# Mutations in a nanobody against an ADP-ribosylglycohydrolase family protein

The target is an ADP-ribosylglycohydrolase family protein from Neisseriaceae.

Target sequence, possibly a single domain: MNIPQTQNEDYGFFGTVALHHDEPQELWNAAVLGIAAATGESLEDAALFLDTRHGRHFADDVVGGLLNGLDGRAAVAAAVDRWLDWSFGKELARETGLPAGTPYLHGLVVVVAACH

Starting nanobody, numbered sequentially rather than by an antibody scheme: QVQLVESGGGSVQAGGSLRLSCAASGTISSVNMYGWFRQAPGKEREGVAALKVRSGSTYYADSVKGRFTVSLDNAKNTVYLQMNSLKPEDTALYYCAAFQLRLGRSSDLYAKVYWGQGTQVTVSA

Predicted complex (target, then binder):
């Protein structure tokens, strides 16, 4: 299996994690696989996502996990979970008509626009 | 495509119990979270319980905490909501939801939500 490579070493996911980790290629590979698995999308589409500013925001969550002592695979998995929570809160607010940031389900992340 | 079929609803006296089932089928390998929601006549749909598939973490609305339990049987791809100590205010149409994290055409992440048709729960005083 060939993992698509970054098109821009100074931007998006790769550029961000390279500032915080000695093996950014390892984290890139984990993130491509993790995003594709979580979304059911192709490896190519996961790599394209990671090369955007949205990939940079994803990388910020990964770096947070690394600073809290997670290894690379665990940090990527935790970031996927946080993005799911954020995305779930946005969609729930749309579906219910509730204002963004309103707590809806205790213990779940509701949409908090200020976080992004 | 994810299909969700709820069952197990019915009428029960206050203090009773019911277990709702939600059978999931289709492209469920990438479902990240299942949730239970409810809607009473004249009210907004509200979240009741949720379960993250990978971690097993569960979340509950304050109004049901300690009385309701959400669980997942991975072998049957079925989500359950055990409802104990039922109250008349629990009367509602209960929906199962499945959430997939998706990539949009602009390469942004979003959640796709699939809903079942709902099952009625009626709790008499």
């Amino acid at each position: 299996m060939n993992i698509p490579q970054t098109q821009n070493e100074d931007y998006g996911f790769f550029g961000t994690v390279a500032l915080h980790h000695d093996e950014p290629q390892e984290l890139w590979n984990a993130a491509v696989l993790g995003i594709a698995a979580a979304t059911g999308e192709s490896l190519e589409d996961a790599a394209l996502f990671l090369d955007t500013r949205h990939g940079r925001h994803f990388a910020d969550d990964v770096v947070g996990g690394l600073l809290n002592g997670l290894d690379g695979r665990a940090a990527v998995a935790a970031a996927v979970d946080r993005w799911l929570d954020w995305s779930f809160g946005k969609e729930l607010a749309r579906e219910t008509g509730l204002p963004a940031g309103t707590p809806y389900l205790h213990g779940l992340v509701v949409v908090v626009a200020a976080c992004h | 495509q994810v299909q969700l079929v709820e069952s197990g609803g019915g009428s029960v006296q206050a203090g009773g119990s019911l277990r709702l089932s939600c059978a999931a089928s289709g492209t469920i390998s990438s479902v990240n979270m299942y949730g239970w929601f409810r809607q009473a006549p004249g009210k907004e749909r509200e979240g009741v319980a949720a379960l993250k598939v990978r971690s097993g973490s569960t979340y509950y609305a304050d109004s049901v905490k300690g009385r309701f339990t959400v669980s997942l049987d991975n072998a049957k791809n079925t989500v359950y909501l055990q409802m104990n100590s039922l109250k008349p205010e629990d009367t509602a149409l209960y929906y199962c939801a499945a959430f997939q994290l998706r990539l949009g055409r602009s390469s942004d992440l979003y959640a796709k939500v699939y809903w079942g048709q709902g099952t009625q729960v009626t709790v008499s005083a």

All structures and binding outcomes here are predictions, with no experimental measurements behind them.

## Y110R

Y110, in the nanobody's CDR3, only grazes target S87. With arginine in its place, the design is expected to be a weaker binder than the starting sequence. R110 finds no lasting partner on the target, but so little contact is lost that the interface does not explain the decline.

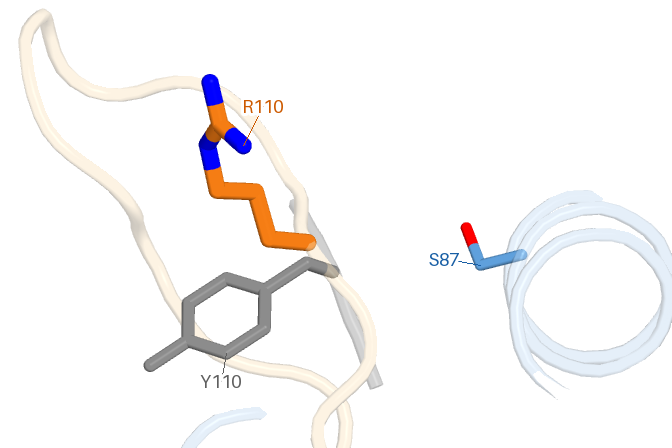
Y110R near target S87, with the old side chain in gray, the new one in orange and the target in blue. Dashes in these pictures mark polar contacts in a single prediction; the text goes by what most predictions agree on, which may be fewer bonds.

## L101V

L101 in CDR3 rests against target T39 and L84. Shortening it to valine leaves predicted binding about the same, and the starting sequence remains the best design so far. V101 keeps target L84 and exchanges T39 for F88, while binder L103 loses target T39 but gains a backbone hydrogen bond to E41. Gains and losses may roughly cancel.

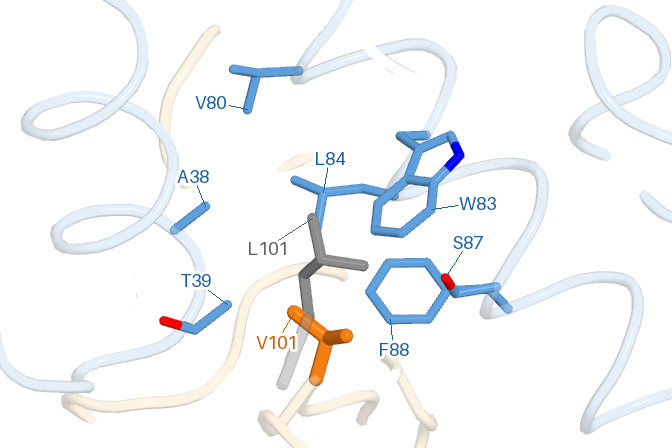
L101V among target residues including T39, L84 and F88.

## S106Q/S107V

Of these two CDR3 serines, S106 brushes target H54 and S107 lies against target F49. The predicted effect of enlarging both is negative. The model cannot place the nanobody reliably, so there are no new contacts to show which mutation is responsible.

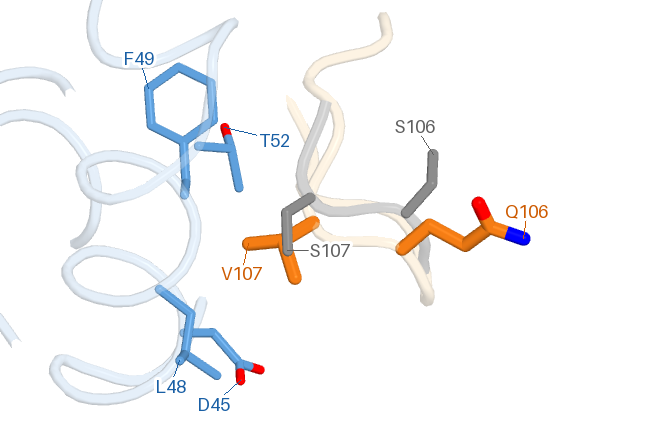
S106Q/S107V with target D45, L48, F49 and T52.

## L101V/S107L/L109F

Three CDR3 residues change: L101, which touches target T39 and L84; S107, which touches F49; and L109, which touches F49 and W83. The result is expected to be a stronger binder and becomes the best design so far, carrying all three mutations forward.

F109 reaches across a largely hydrophobic patch formed by target I35, T39, F49, W83 and L84. L107 meets target L48, and V101 meets L84, S87 and F88. Hydrogen bonds also appear from the binder's L103 backbone to target E41 and from binder W115 to target E95. Since L101V alone is neutral, the added nonpolar bulk at 107, 109 or both is the likely source of the gain.

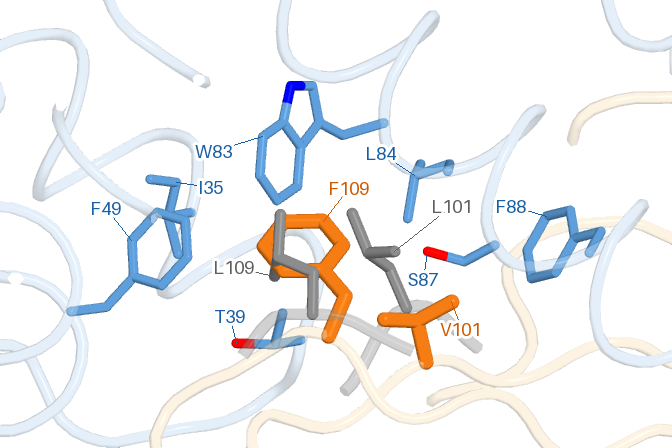
L109F and L101V with target I35, T39, F49, W83, L84, S87 and F88.

## R54F/V101N/D108W

R54 in CDR2 skims target G34, A37 and A38. In CDR3, V101 sits on target L84, S87 and F88, and D108 on H54. With all three replaced, the nanobody is far less likely to bind, by the model, than the best design so far. No dependable binding geometry emerges. A polar asparagine may suit the mostly nonpolar surroundings of position 101 poorly, though either new aromatic ring could also contribute.

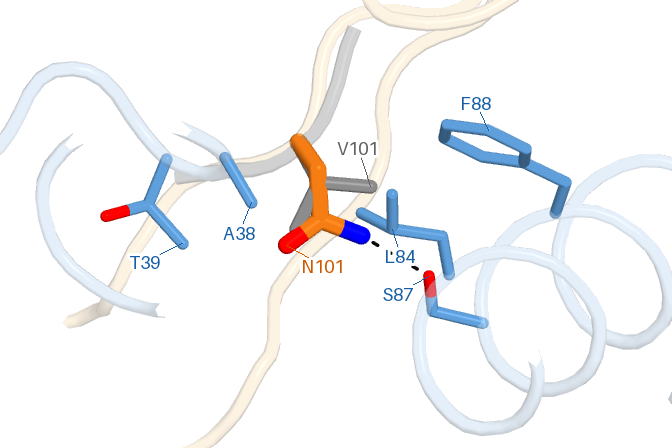
V101N with target A38, T39, L84, S87 and F88.

## D108G/F109L

This design removes the D108 side chain from beside target H54 and returns F109, on the patch around target F49 and W83, to leucine. The predicted effect is strongly negative. L109 holds only target W83, G108 makes just glancing contacts, and binder L107 leaves target L48. Lost hydrophobic packing is a plausible cause, perhaps compounded by a loop that glycine makes more flexible.

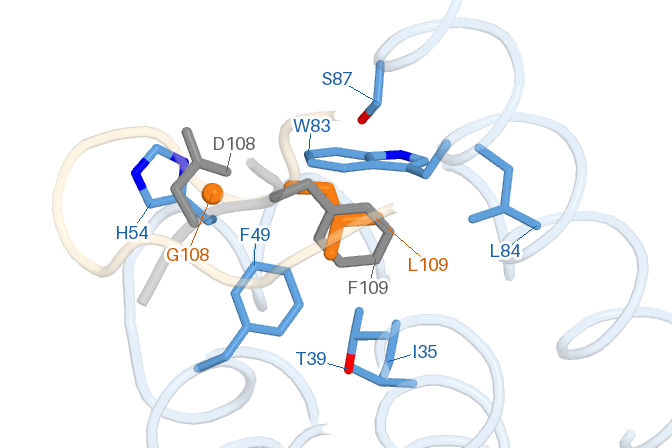
D108G/F109L with target residues including F49, H54 and W83.

## Y59F/V101Y

Y59 in CDR2 has no steady partner, whereas V101 contacts target L84, S87 and F88. The double mutant is expected to be a much weaker binder. Its placement on the target is uncertain. Tyrosine may be too large for a site that accepts valine and leucine, but its effect cannot be separated from that of Y59F.

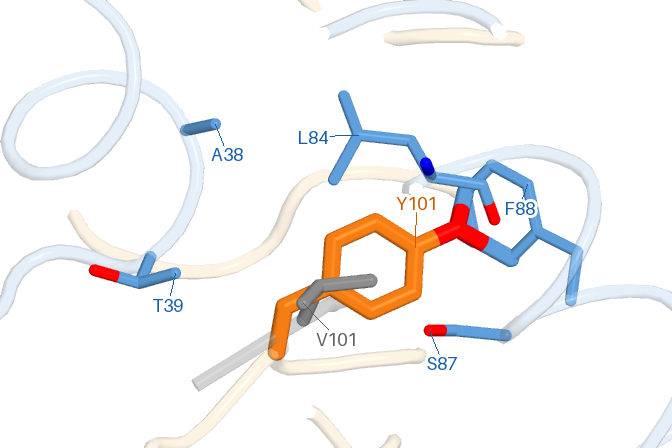
V101Y with target A38, T39, L84, S87 and F88.

## V113Y

V113, near the end of CDR3, lies against target E91. Tyrosine here makes the nanobody far less likely to bind, by the model. Y113 reaches target F88 and E95 as well as E91, but the nanobody shifts on the target and its F99 loses target L92. The ring seems to win its contacts at the expense of the overall fit.

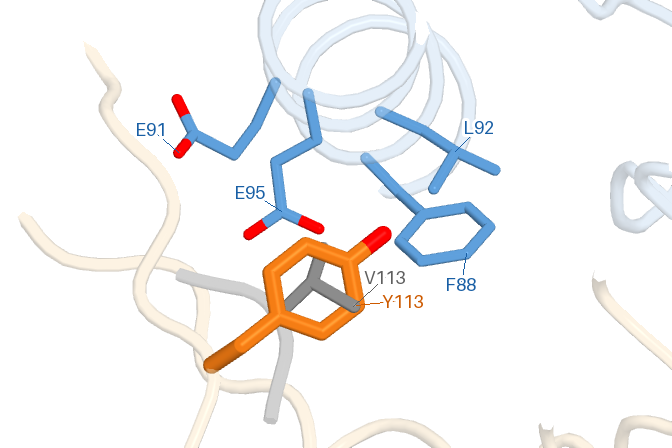
V113Y with target F88, E91, L92 and E95.

## N32L/D108E

N32 in CDR1 hydrogen-bonds to the backbone of target A38 and touches L84 and F88, while D108 rests on target H54. Changing both has a large negative predicted effect, and the model settles on no trustworthy complex. A leucine side chain cannot make the asparagine's hydrogen bond, which may account for the loss, although the longer acid at 108 could matter too.

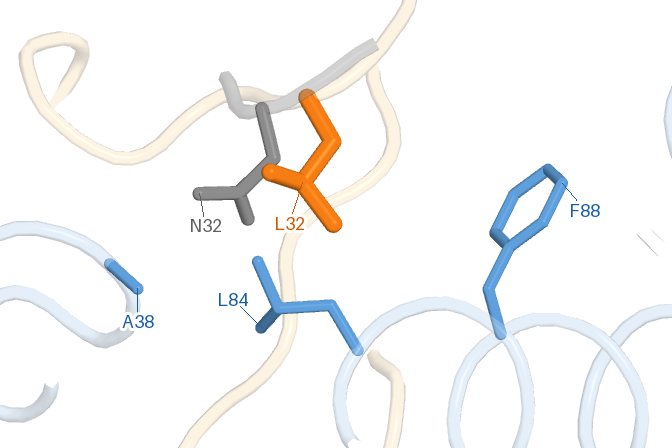
N32L with target A38, L84 and F88.

## M33R/L107S/F109L

M33 in CDR1, which touches target F88, becomes arginine. L107, on target L48, and F109, on the hydrophobic patch, revert to their starting residues. This design is expected to be a weaker binder.

R33 forms salt bridges with target D81 and D85, and binder D108 gains a hydrogen bond to target H54. However, S107 trades target L48 for F49, and L109 keeps only F49 and W83. The new polar contacts apparently do not repay the lost packing.

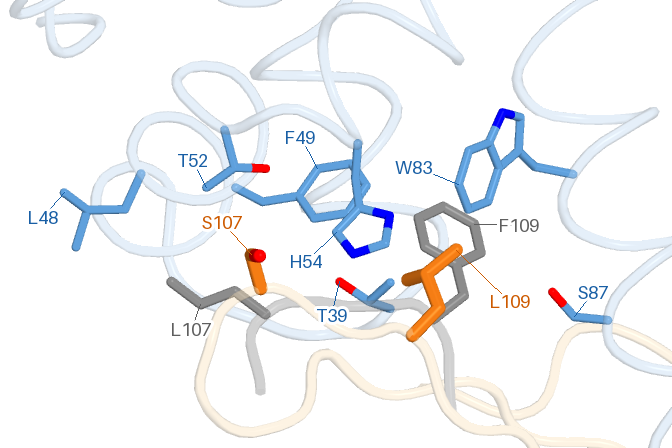
L107S and F109L with target residues including T39, L48, F49 and W83.

## L103H/D108Y

L103 in CDR3 lies against target T39, E41, D45 and F49, with a backbone hydrogen bond to E41, and D108 contacts target H54. The predicted effect of this pair is strongly negative. H103 merely touches target E41, Y108 has no stable contact, and the salt bridge from binder R102 to target E41 disappears. This stretch of CDR3 appears to lose its seating, through either mutation or both.

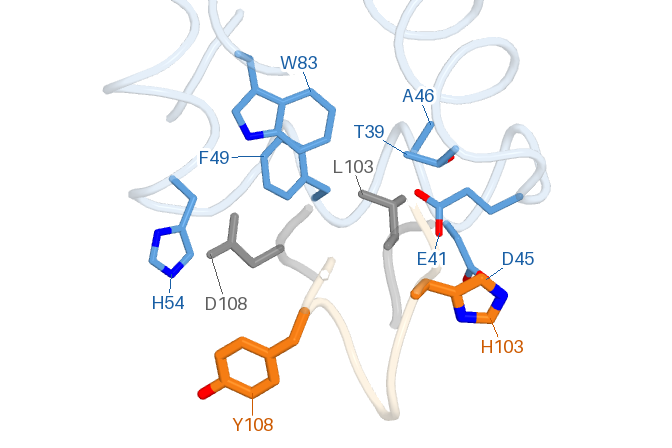
L103H/D108Y with target residues including T39, E41, D45, F49 and H54.

## V113I

V113, in contact with target E91, grows by one carbon. The nanobody is more likely to bind, by the model, and V113I joins the best design so far. I113 keeps target E91 and adds L92, which binder F99 gives up, while binder M33 gains target L108. A modest aliphatic extension probably reaches nonpolar surface without the displacement seen with tyrosine.

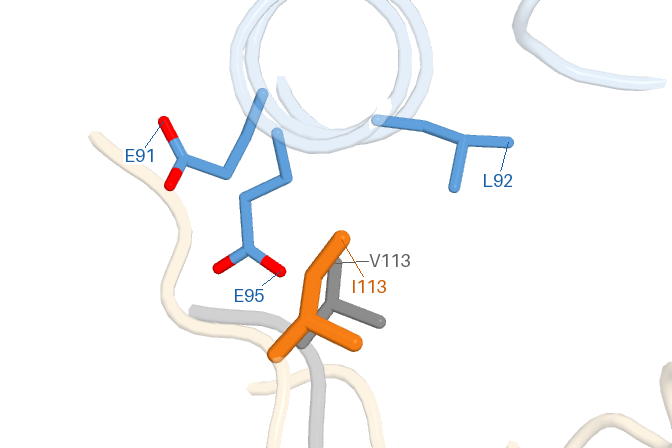
V113I with target E91, L92 and E95.

## S30R/F99V

S30 in CDR1 makes no persistent contact, and F99 in CDR3 leans on target F88. The design with both mutations is expected to be a stronger binder, and both are carried forward.

R30 lies on target G40 and hydrogen-bonds to its backbone. V99 still touches target F88, now joined by binder I113, although binder N32 and V101 lose some packing. Arginine's reach may add an anchor, or the smaller valine may let its neighbors settle better; neither mutation is tested alone.

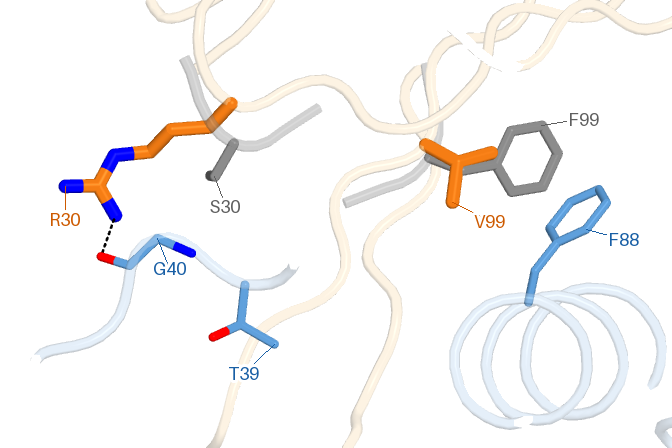
S30R/F99V with target T39, G40 and F88.

## R54S/L107G/D108T

In the best design so far, R54 grazes target A37, L107 covers L48 and T52, and D108 meets H54. Replacing all three has a large negative predicted effect. S54 has no steady contact and G107 only brushes target F49 and H54, while T108 retains H54. Removal of the leucine's packing is the most visible candidate cause, and extra contacts from binder V101 and L103 do not make up the loss.

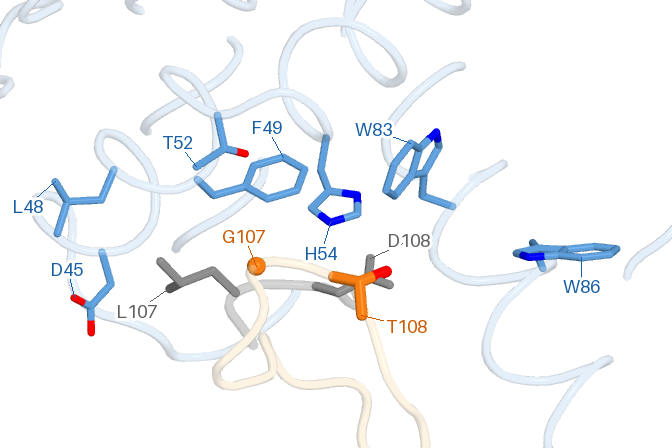
L107G and D108T with target residues including L48, F49, T52 and H54.

## F109L

F109, which spans target I35, T39, F49, W83 and L84, now changes to leucine on its own. The design is expected to be a much weaker binder. L109 keeps target F49 and W83 and picks up F58, but loses I35, T39 and L84. This single mutation isolates the value of phenylalanine, whose broad ring probably bridges the patch in a way that the smaller, though also hydrophobic, leucine cannot.

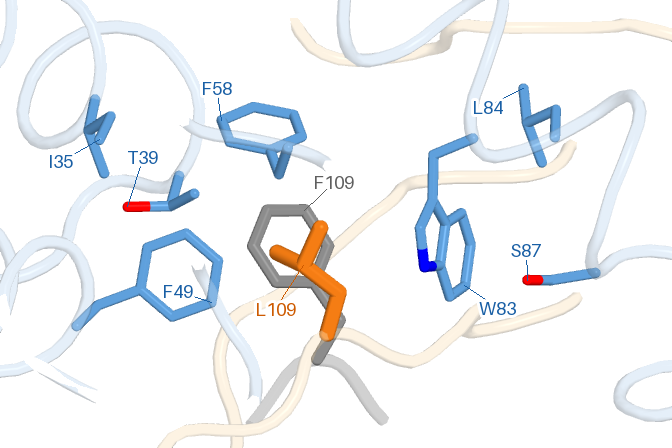
F109L with target I35, T39, F49, F58, W83, L84 and S87.

## Y59N/Y110K

Binder Y59 now rests on target L108, and Y110 lightly touches target S87. The predicted effect of replacing both is about neutral, and neither mutation is kept. N59 skims target G107 and L108, and K110 skims S87, suggesting that both positions are peripheral. Since lysine is tolerated in this pair, positive charge alone is unlikely to explain the Y110R result.

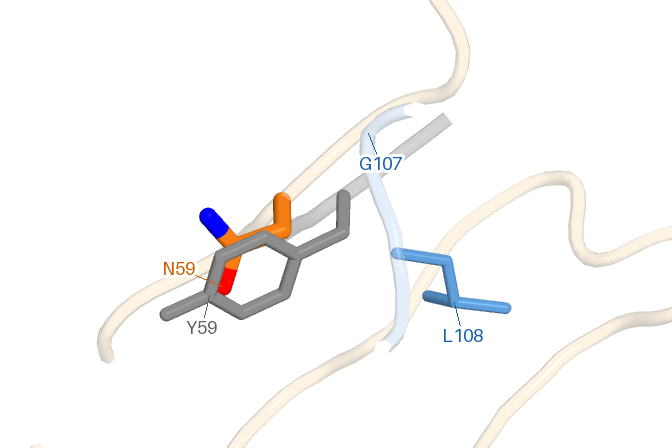
Y59N with target G107 and L108.

## K52Y/R54L/F109L

In CDR2, K52 forms a salt bridge with target D85 and R54 just reaches target A37; in CDR3, F109 covers the hydrophobic patch. The triple mutant is far less likely to bind, by the model.

Y52 spreads over target D81, L84, D85 and L105, and L54 settles on A37. However, the salt bridges from binder positions 52 and 102 are gone, and L109 holds only target F49 and W83. F109L alone gives a large predicted loss, so the CDR2 mutations cannot be judged beyond their failure to rescue it.

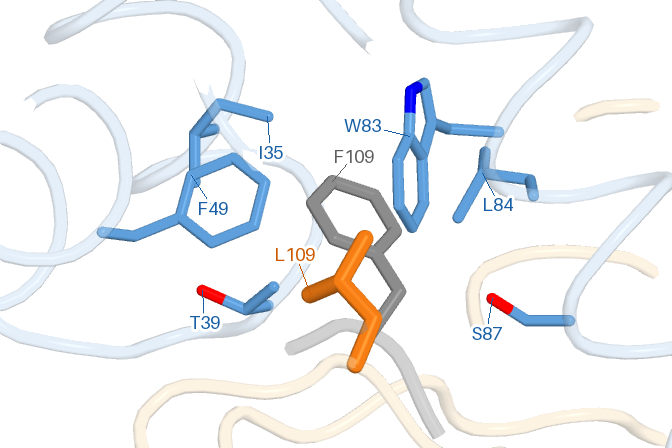
F109L with target I35, T39, F49, W83, L84 and S87.

## L103Y

L103 fits against target E41, D45 and F49, and its backbone hydrogen-bonds to E41. With tyrosine there, the nanobody is expected to be a much weaker binder. The model yields no reliable arrangement of the two proteins. Together with the design containing L103H, this suggests that the site suits an aliphatic side chain better than a rigid ring bearing polar atoms.

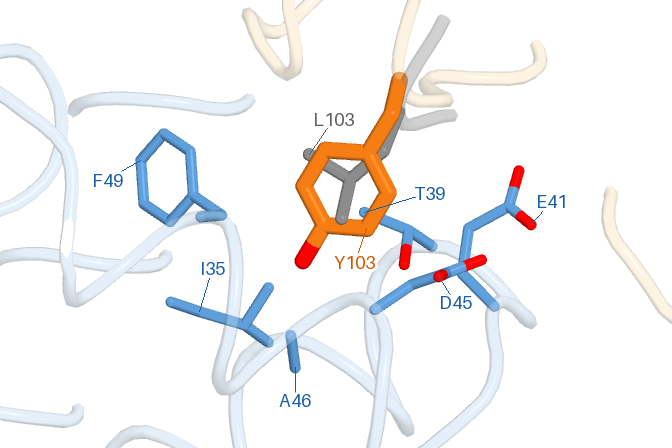
L103Y with target I35, T39, E41, D45, A46 and F49.

## The final design: S30R/F99V/L101V/S107L/L109F/V113I

The best design overall has a confidently modelled interface and is expected to be a much stronger binder than the starting nanobody.

Final sequence: QVQLVESGGGSVQAGGSLRLSCAASGTISRVNMYGWFRQAPGKEREGVAALKVRSGSTYYADSVKGRFTVSLDNAKNTVYLQMNSLKPEDTALYYCAAVQVRLGRSLDFYAKIYWGQGTQVTVSA

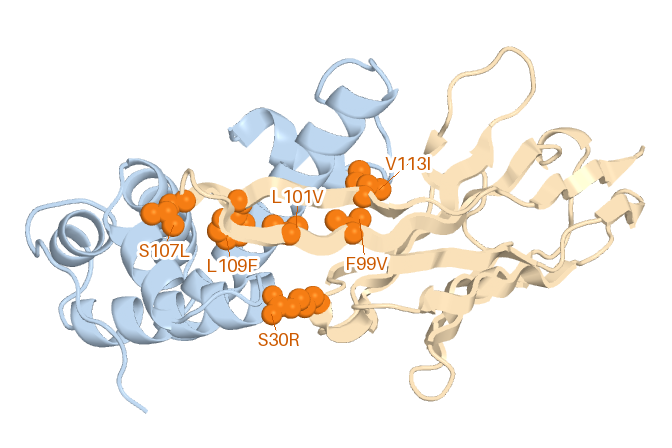
The final complex, with the target in pale blue, the binder in pale orange and the side chains that differ from the start as orange spheres.

## What this target wants from a binder

The predictions favor a largely hydrophobic CDR3 with side chains sized to their sites. The clearest preferences come from single mutations: phenylalanine at 109 across target I35, T39, F49, W83 and L84; leucine at 103 against target E41, D45 and F49; and isoleucine at 113 beside target E91 and L92. Combined mutations also support leucine at 107 on target L48 and T52, while valine suffices at 99 and 101, near target F88 and L84.

Polar contacts surround this core in the favored design. Binder R30 and N32 hydrogen-bond to the target backbone at G40 and A38, and binder K52 and R102 pair with target D85 and E41, though none is tested in isolation. Binder D108, on target H54, is prudent to keep: every design that replaces it fares much worse in the predictions, albeit always alongside other mutations.

The predictions disfavor tyrosine at 103 or 113 and leucine at 109, and, less certainly, a small residue at 107 or a polar or aromatic one at 101. New contacts elsewhere, even salt bridges, do not compensate in these designs for weakened packing in the core.